# Shaping a nanobody against a beta-ketoacyl synthase N-terminal domain-containing protein

Our target is a beta-ketoacyl synthase N-terminal domain-containing protein from Pseudomonadota: MAGNLAATLASLPLKPGYYVATDTACSAASHATTVLLRREGIGGARDYCHFERIEQTGPQSYRVTQSCAELQGGLPAQTSVVTWTIPGATRFQTRSADGWEHRARHCEQSQMPADWQANDIGDVTG

Our starting binder is a 113-residue nanobody: DVQLQASGGGSVQAGGSLRLSCVASQNVFSALISGWYRQVPGSQRERVALIAGGSITYAGSVEGRFTISRDNAKNSIYLQMNNLKPEDSAVYYCRAGSFLSYWGQGTQVTVSS

Numbering runs sequentially along each chain, without an antibody scheme. Every structure and binding change here is a computational prediction, and none is an experimental observation.

The site spans several strands and loops. The nanobody's CDR3 lies along the target's Asp47, with its Phe99 among target residues Val35, Ile42, Cys49 and Cys68. CDR1 reaches the target's Ala32, Arg46, Glu70 and Leu75, while the framework meets the target's Asp23, Asp98 and Trp100.

Each mutant carries one substitution in the nanobody and is compared with the parent, the best design up to that point.

## 1. Ser98→Glu

We begin in CDR3, where Ser98 hydrogen-bonds to the target's Asp47. Glutamate here is predicted to destabilize the complex severely, and no reliable binding pose emerges. The likely cause is repulsion, since a hydroxyl that suits the aspartate gives way to a second negative charge. We keep serine.

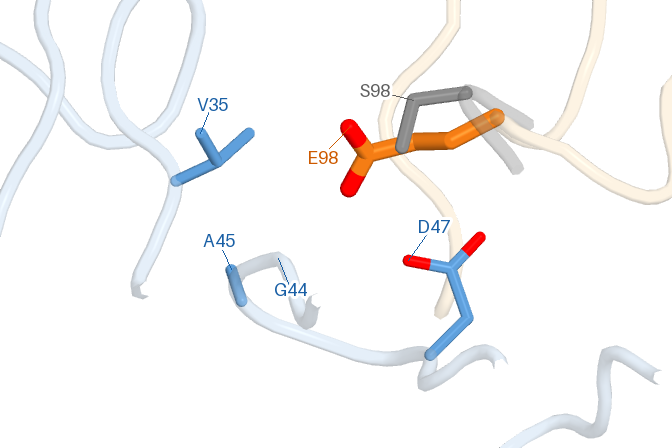
Ser98→Glu overlaid on the parent's pose near target Gly44, Ala45 and Asp47, with the old side chain gray, the new one orange and target residues blue. Throughout, dashed lines are the polar contacts of just the one model drawn; a bond that most other predictions lack is treated as absent in the text.

## 2. Leu32→Asn

Leu32, in CDR1, rests against the target's Glu70 and Leu75. With asparagine, the prediction is a strongly destabilized complex whose arrangement is uncertain. A shorter, polar amide is probably a poor replacement for leucine's hydrophobic surface, so leucine stays.

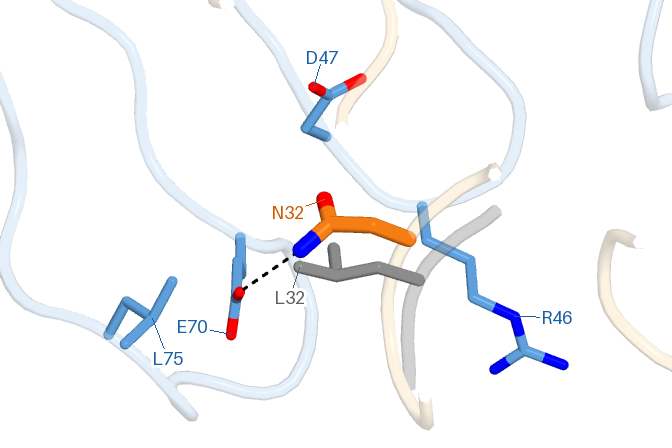
Leu32→Asn beside target Asp47, Glu70 and Leu75.

## 3. Ser55→Gln

Over in CDR2, Ser55 has no lasting contact with the target. Lengthening it to glutamine leaves predicted stability essentially unchanged. The new side chain does reach the target's Ser30 and His31, hydrogen-bonding to the backbone of the latter. Perhaps that bond only replaces one with water. The parent stands.

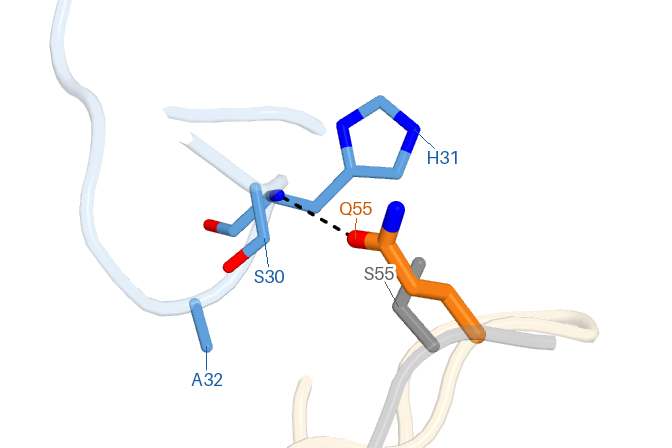
Ser55→Gln with target Ser30, His31 and Ala32.

## 4. Ala31→Leu

Ala31 of CDR1 only grazes the target's Arg46 and Glu70. Leucine is predicted to stabilize the complex. It lies against the target's Glu70, Gly74 and Leu75, and its backbone hydrogen-bonds to Arg46. It seems to cover a surface that alanine is too short to reach. This mutant becomes the parent.

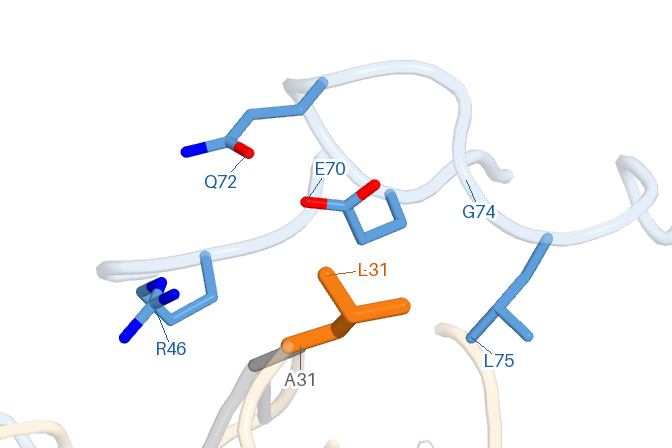
Ala31→Leu among target Arg46, Glu70, Gly74 and Leu75.

## 5. Ser98→His

Back in CDR3, Ser98 now bonds to the target's Asp47 through both backbone and side chain. Histidine makes little difference to predicted stability. It keeps the backbone bond and trades the other for contact with the target's Gly44, apparently an even exchange. The position can evidently hold something larger, but serine remains.

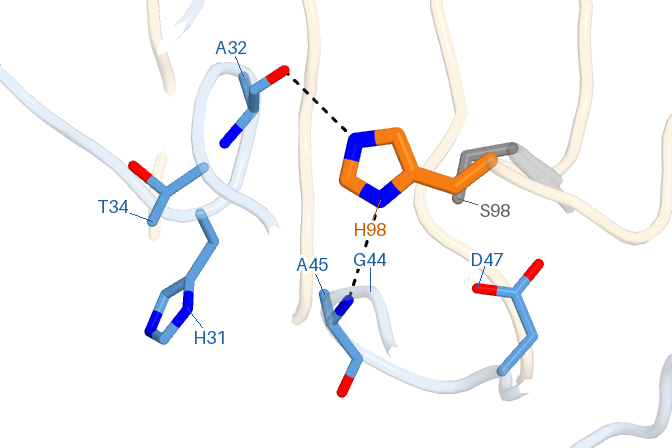
Ser98→His near target Gly44, Ala45 and Asp47.

## 6. Leu31→Phe

Our new Leu31 covers the target's Glu70, Gly74 and Leu75, with a backbone bond to Arg46. An aromatic ring here is predicted to destabilize the complex. Phenylalanine still touches Glu70 and Leu75 but loses Gly74 and the Arg46 bond.

The binder's Leu32 also leaves the target's Glu70, and binder Ala52 replaces Thr57 against target Ala32. The rigid ring probably nudges the loops out of place, and we retain leucine.

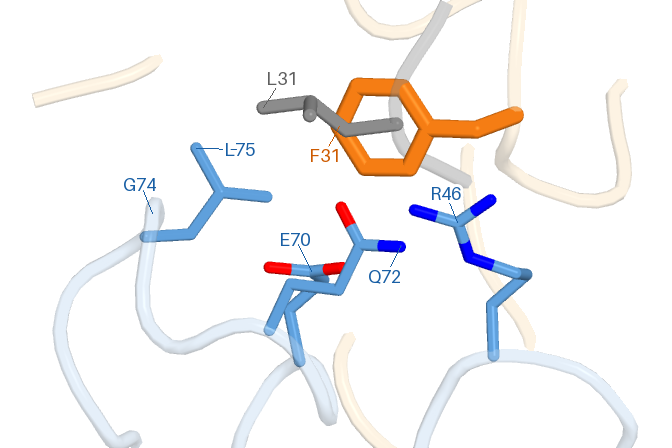
Leu31→Phe alongside target Arg46, Glu70, Gly74 and Leu75.

## 7. Ser98→Gln

Again we replace Ser98, the hydrogen-bonding partner of the target's Asp47. The complex is predicted to be stabilized. Glutamine keeps the backbone bond to Asp47, touches the target's Gly44, and hydrogen-bonds to the target backbone at His31 and Ala45. Nearby, the binder's Leu32 meets Asp47, and its Ser101 regains a backbone bond to the target's Gln78.

Glutamine has nearly the shape of glutamate, but it is neutral and can donate hydrogen bonds, which plausibly explains their different fates. We carry it forward.

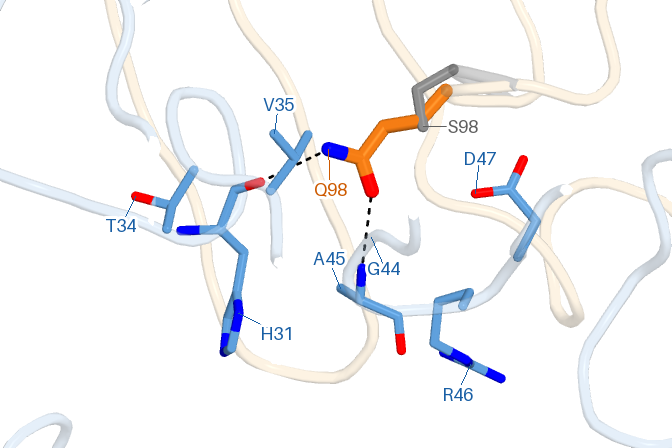
Ser98→Gln with target His31, Gly44, Ala45 and Asp47.

## 8. Leu100→Phe

Leu100 of CDR3 nestles among the target's Asp47, Cys68, Ala69, Glu70, Leu75 and Gln78, and its backbone bonds to Asp47. Phenylalanine brings a large predicted destabilization, leaving no trustworthy pose. We have no new contacts to inspect, but so enclosed a position may take a flat ring less comfortably than a branched chain. Leucine is kept.

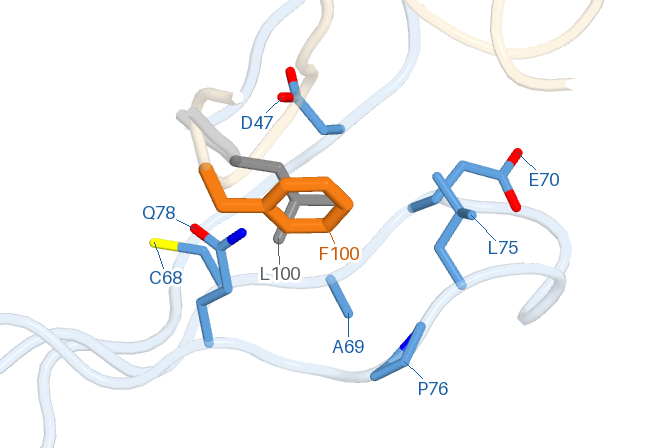
Leu100→Phe superimposed on the parent's pose, with target Asp47, Cys68, Glu70, Leu75 and Gln78.

## 9. Ser101→Thr

Next door, Ser101 hydrogen-bonds to the target's Asp98 and, through its backbone, to Gln78. Threonine adds just a methyl group. It is predicted to destabilize the complex sharply, and the binder's placement becomes uncertain. Since the hydroxyl is still present, we might suspect limited room or a disturbed loop shape. Serine stays.

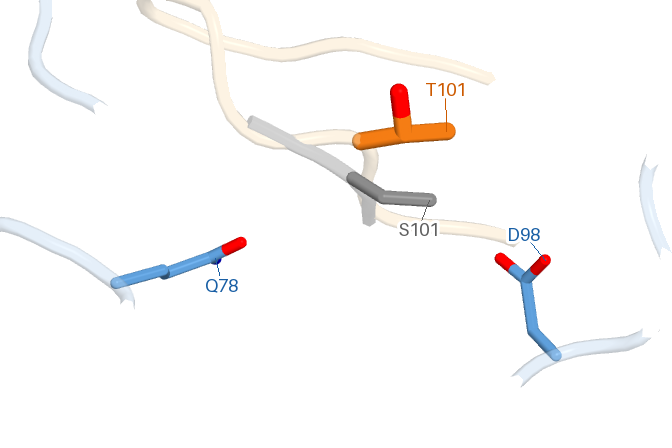
Ser101→Thr laid onto the parent's pose beside target Gln78 and Asp98.

## 10. Ser55→Ala

In this parent, Ser55 of CDR2 just brushes the target's His31. Removing its hydroxyl has no appreciable effect on predicted stability. Alanine brushes the same residue, and the binder's Gln44 picks up a contact with the target's Glu101. Like glutamine earlier, this suggests that position 55 contributes little, and we leave it alone.

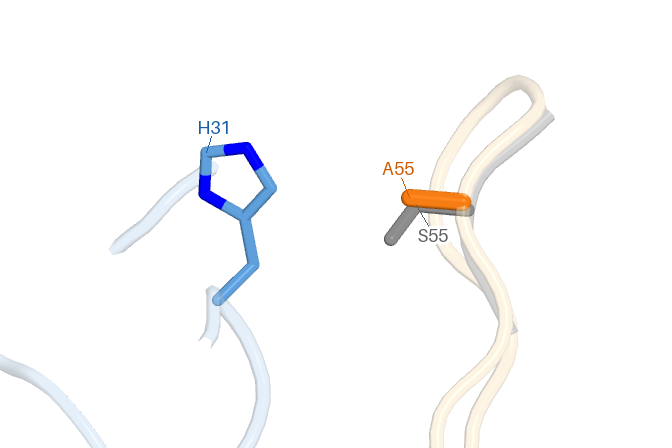
Ser55→Ala next to target His31.

## 11. Gln98→Trp

Gln98 bonds to the target backbone at His31 and Ala45, touches Gly44, and holds Asp47 through its own backbone. We find that tryptophan is predicted to destabilize the complex. It preserves the Asp47 bond and spreads over the target's Ala32, Thr33, Val35 and His102, while the binder's Arg95 meets target Trp100.

The bonds to His31 and Ala45 are gone, however, and the added surface apparently cannot make up for them. Glutamine remains.

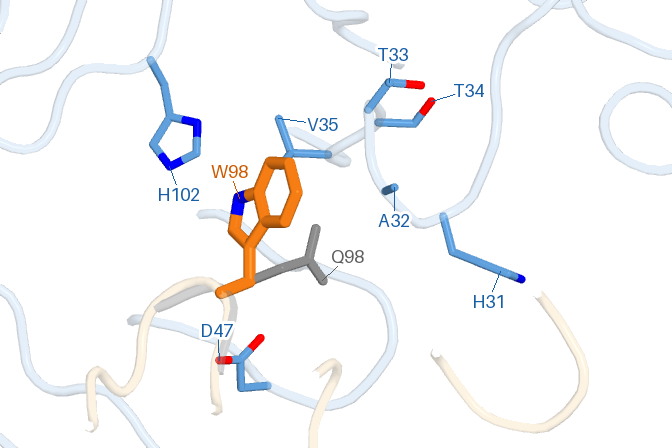
Gln98→Trp among target Ala32, Thr33, Val35, Asp47 and His102.

## 12. Ser101→Met

We return to Ser101, which links CDR3 to the target's Gln78 and Asp98. A heavily destabilized complex is predicted for methionine, with no dependable pose. This side chain is longer and has no hydroxyl to offer Asp98, so both size and chemistry probably count against it. The parent is unchanged.

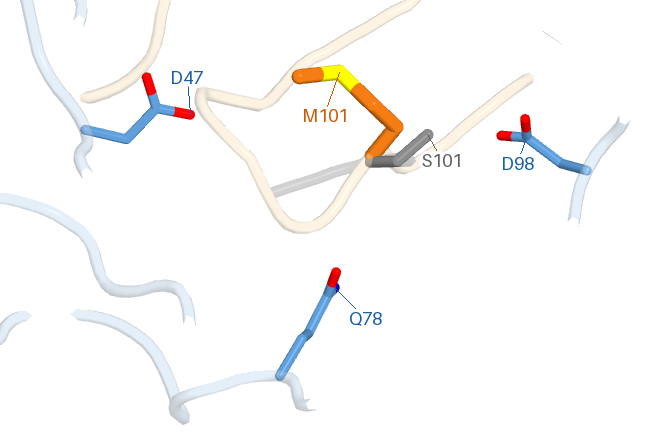
Ser101→Met overlaid on the parent's pose near target Asp47, Gln78 and Asp98.

## 13. Leu100→His

Leu100 occupies the hollow lined by the target's Asp47, Cys68 to Glu70, Leu75 and Gln78. Histidine is predicted to destabilize the complex greatly, and the nanobody adopts a different pose. His100 now touches the target's Asn119 and Asp120, bonding to the latter's backbone. A polar ring seems unable to take over leucine's anchoring role, so we discard this mutant.

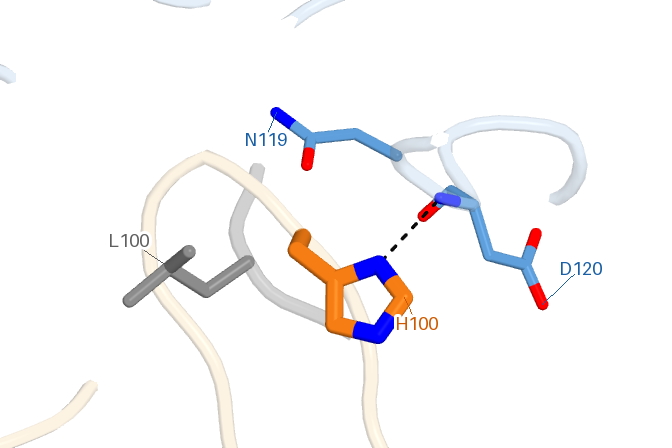
Leu100→His with target Asn119 and Asp120, the parent superimposed on the mutant's pose.

## 14. Ile33→Leu

Ile33 of CDR1 leans on the target's Ala32, and leucine is its isomer. The swap is predicted to stabilize the complex. Leu33 touches the target's His31 as well as Ala32, and the binder's Thr57 settles against target Ser30. Moving the branch farther from the backbone probably gives a better fit to this target loop. Here is our new parent.

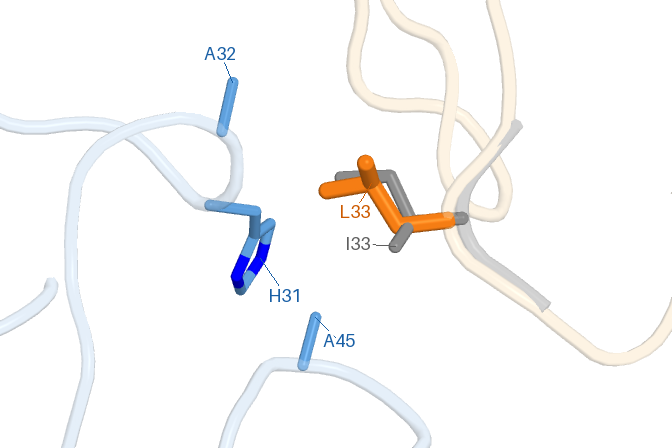
Ile33→Leu beside target His31, Ala32 and Ala45.

## 15. Leu100→Phe

This substitution now meets a parent carrying Leu33, in which Leu100 touches the target's Asp47, Cys68, Ala69, Glu70 and Gln78. Phenylalanine is again predicted to destabilize the complex, though less drastically, and this time we have a pose.

The ring keeps those neighbors and adds the target's Leu75, but loses the backbone bond to Asp47. The binder's Leu32 also parts from Asp47, and its Leu33 from target His31 and Ala32. Making room for the ring seems to cost CDR1 some of its fit. Leucine stays.

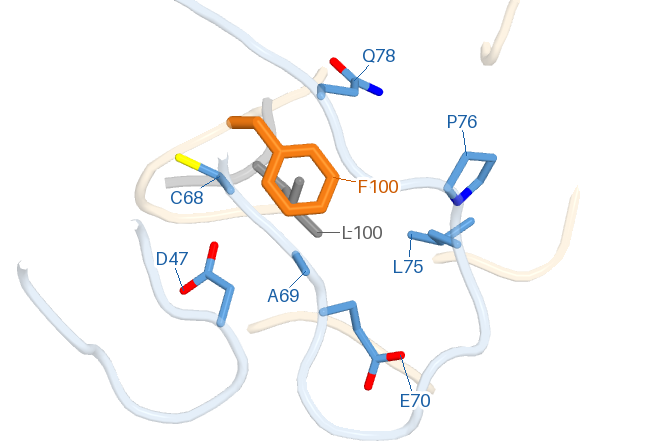
Leu100→Phe among target Asp47, Cys68, Ala69, Glu70, Leu75 and Gln78.

## 16. Ser101→Asp

Ser101 still bonds to the target's Gln78 and Asp98. For aspartate, the predicted destabilization is severe, and no pose can be assigned with confidence. Facing Asp98 with another carboxylate is probably repulsive. Yet neutral threonine and methionine also fare badly, so serine's small size likely matters too. We keep it.

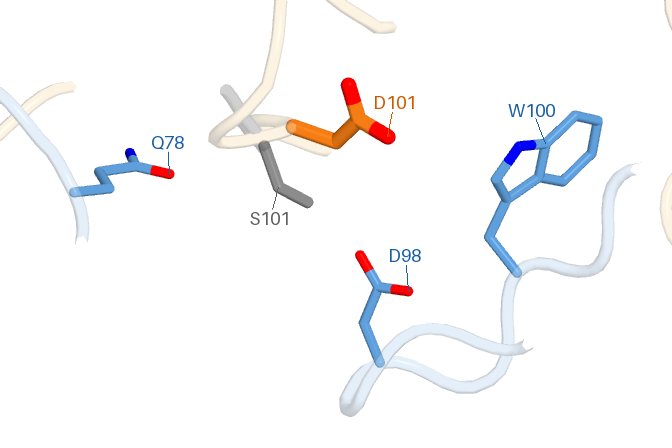
Ser101→Asp laid onto the parent's pose with target Gln78, Asp98 and Trp100.

## 17. Ser34→Thr

Ser34, in CDR1, makes no persistent contact with the target. Predicted stability is about the same with threonine, which makes none either. The extra methyl is presumably tolerated because it lies away from the interface, unlike the one at position 101. The substitution is not carried forward.

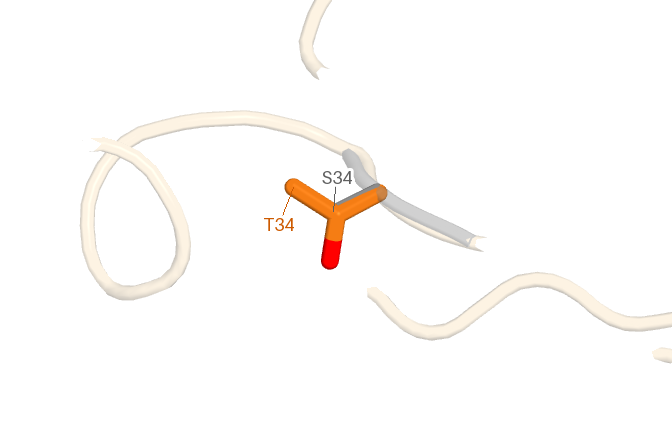
Ser34→Thr, with no target residue near enough to draw.

## 18. Leu50→Arg

Leu50 of CDR2 sits against the target's Ala32. Arginine is predicted to destabilize the complex by a wide margin. It scarcely meets Ala32, while the binder's Leu33 loses target His31 and its Thr57 loses both packing and a hydrogen bond with target Ser30. A long, charged side chain probably disrupts the snug fit around this loop. Leucine is retained.

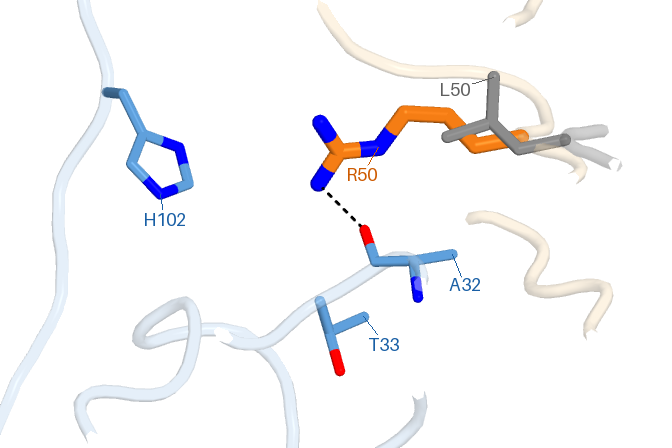
Leu50→Arg near target Ala32, Thr33 and His102.

## 19. Gly53→Asp

Gly53, also in CDR2, makes only glancing contact with the target's Arg46. With aspartate, the complex is predicted to be about as stable as before. A salt bridge to Arg46 forms, but the binder's Ser30 loses its backbone bond to that arginine, and binder Thr57 no longer rests against the target's Ser30. Gain and losses appear to cancel, and glycine stays.

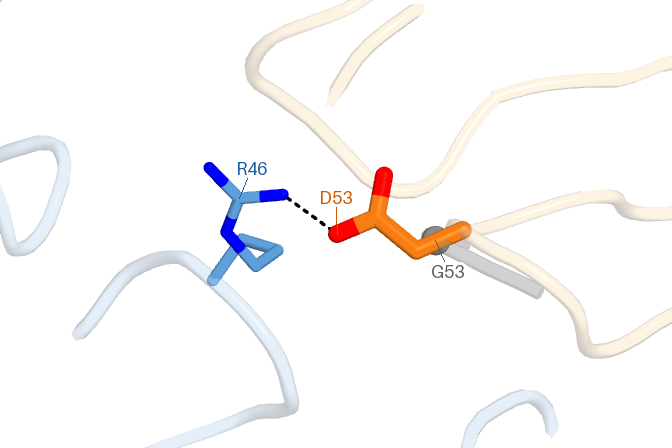
Gly53→Asp with target Arg46.

## What this target wants

The best design is the Ala31→Leu + Ile33→Leu + Ser98→Gln nanobody. Relative to the start, it is predicted to stabilize the complex greatly, and its interface is modelled with confidence.

Its sequence is: DVQLQASGGGSVQAGGSLRLSCVASQNVFSLLLSGWYRQVPGSQRERVALIAGGSITYAGSVEGRFTISRDNAKNSIYLQMNNLKPEDSAVYYCRAGQFLSYWGQGTQVTVSS

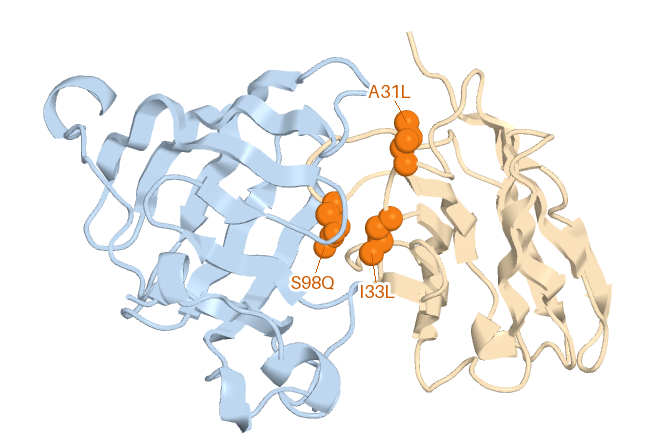
The whole final complex, with the target pale blue, the binder pale orange, and the side chains that differ from the start as orange spheres.

The predictions favor a closely fitted CDR3. Binder position 98 does best with glutamine, a neutral side chain able to bond to the target backbone at His31 and Ala45. Position 100 prefers leucine in the hollow by the target's Cys68, and position 101 prefers a small serine beside the target's Asp98. The binder's Phe99 sits in a hydrophobic patch between them, though no substitution tests its importance.

Around this core, the predictions favor aliphatic side chains: leucines at binder positions 31 and 32 against the target's Glu70 and Leu75, and at 33 and 50 against its Ala32. The framework's contacts with the target's Asp23, Asp98 and Trp100 persist, also untested. Binder positions 34, 53 and 55 tolerate the changes tried without a predicted gain.

The predictions argue against acidic side chains facing the target's Asp47 or Asp98, phenylalanine at binder positions 31 and 100, tryptophan at 98, and enlarging Ser101. They also disfavor polar or charged replacements for the leucines at 32, 50 and 100. A new contact is expected to help most when the surrounding contacts survive it.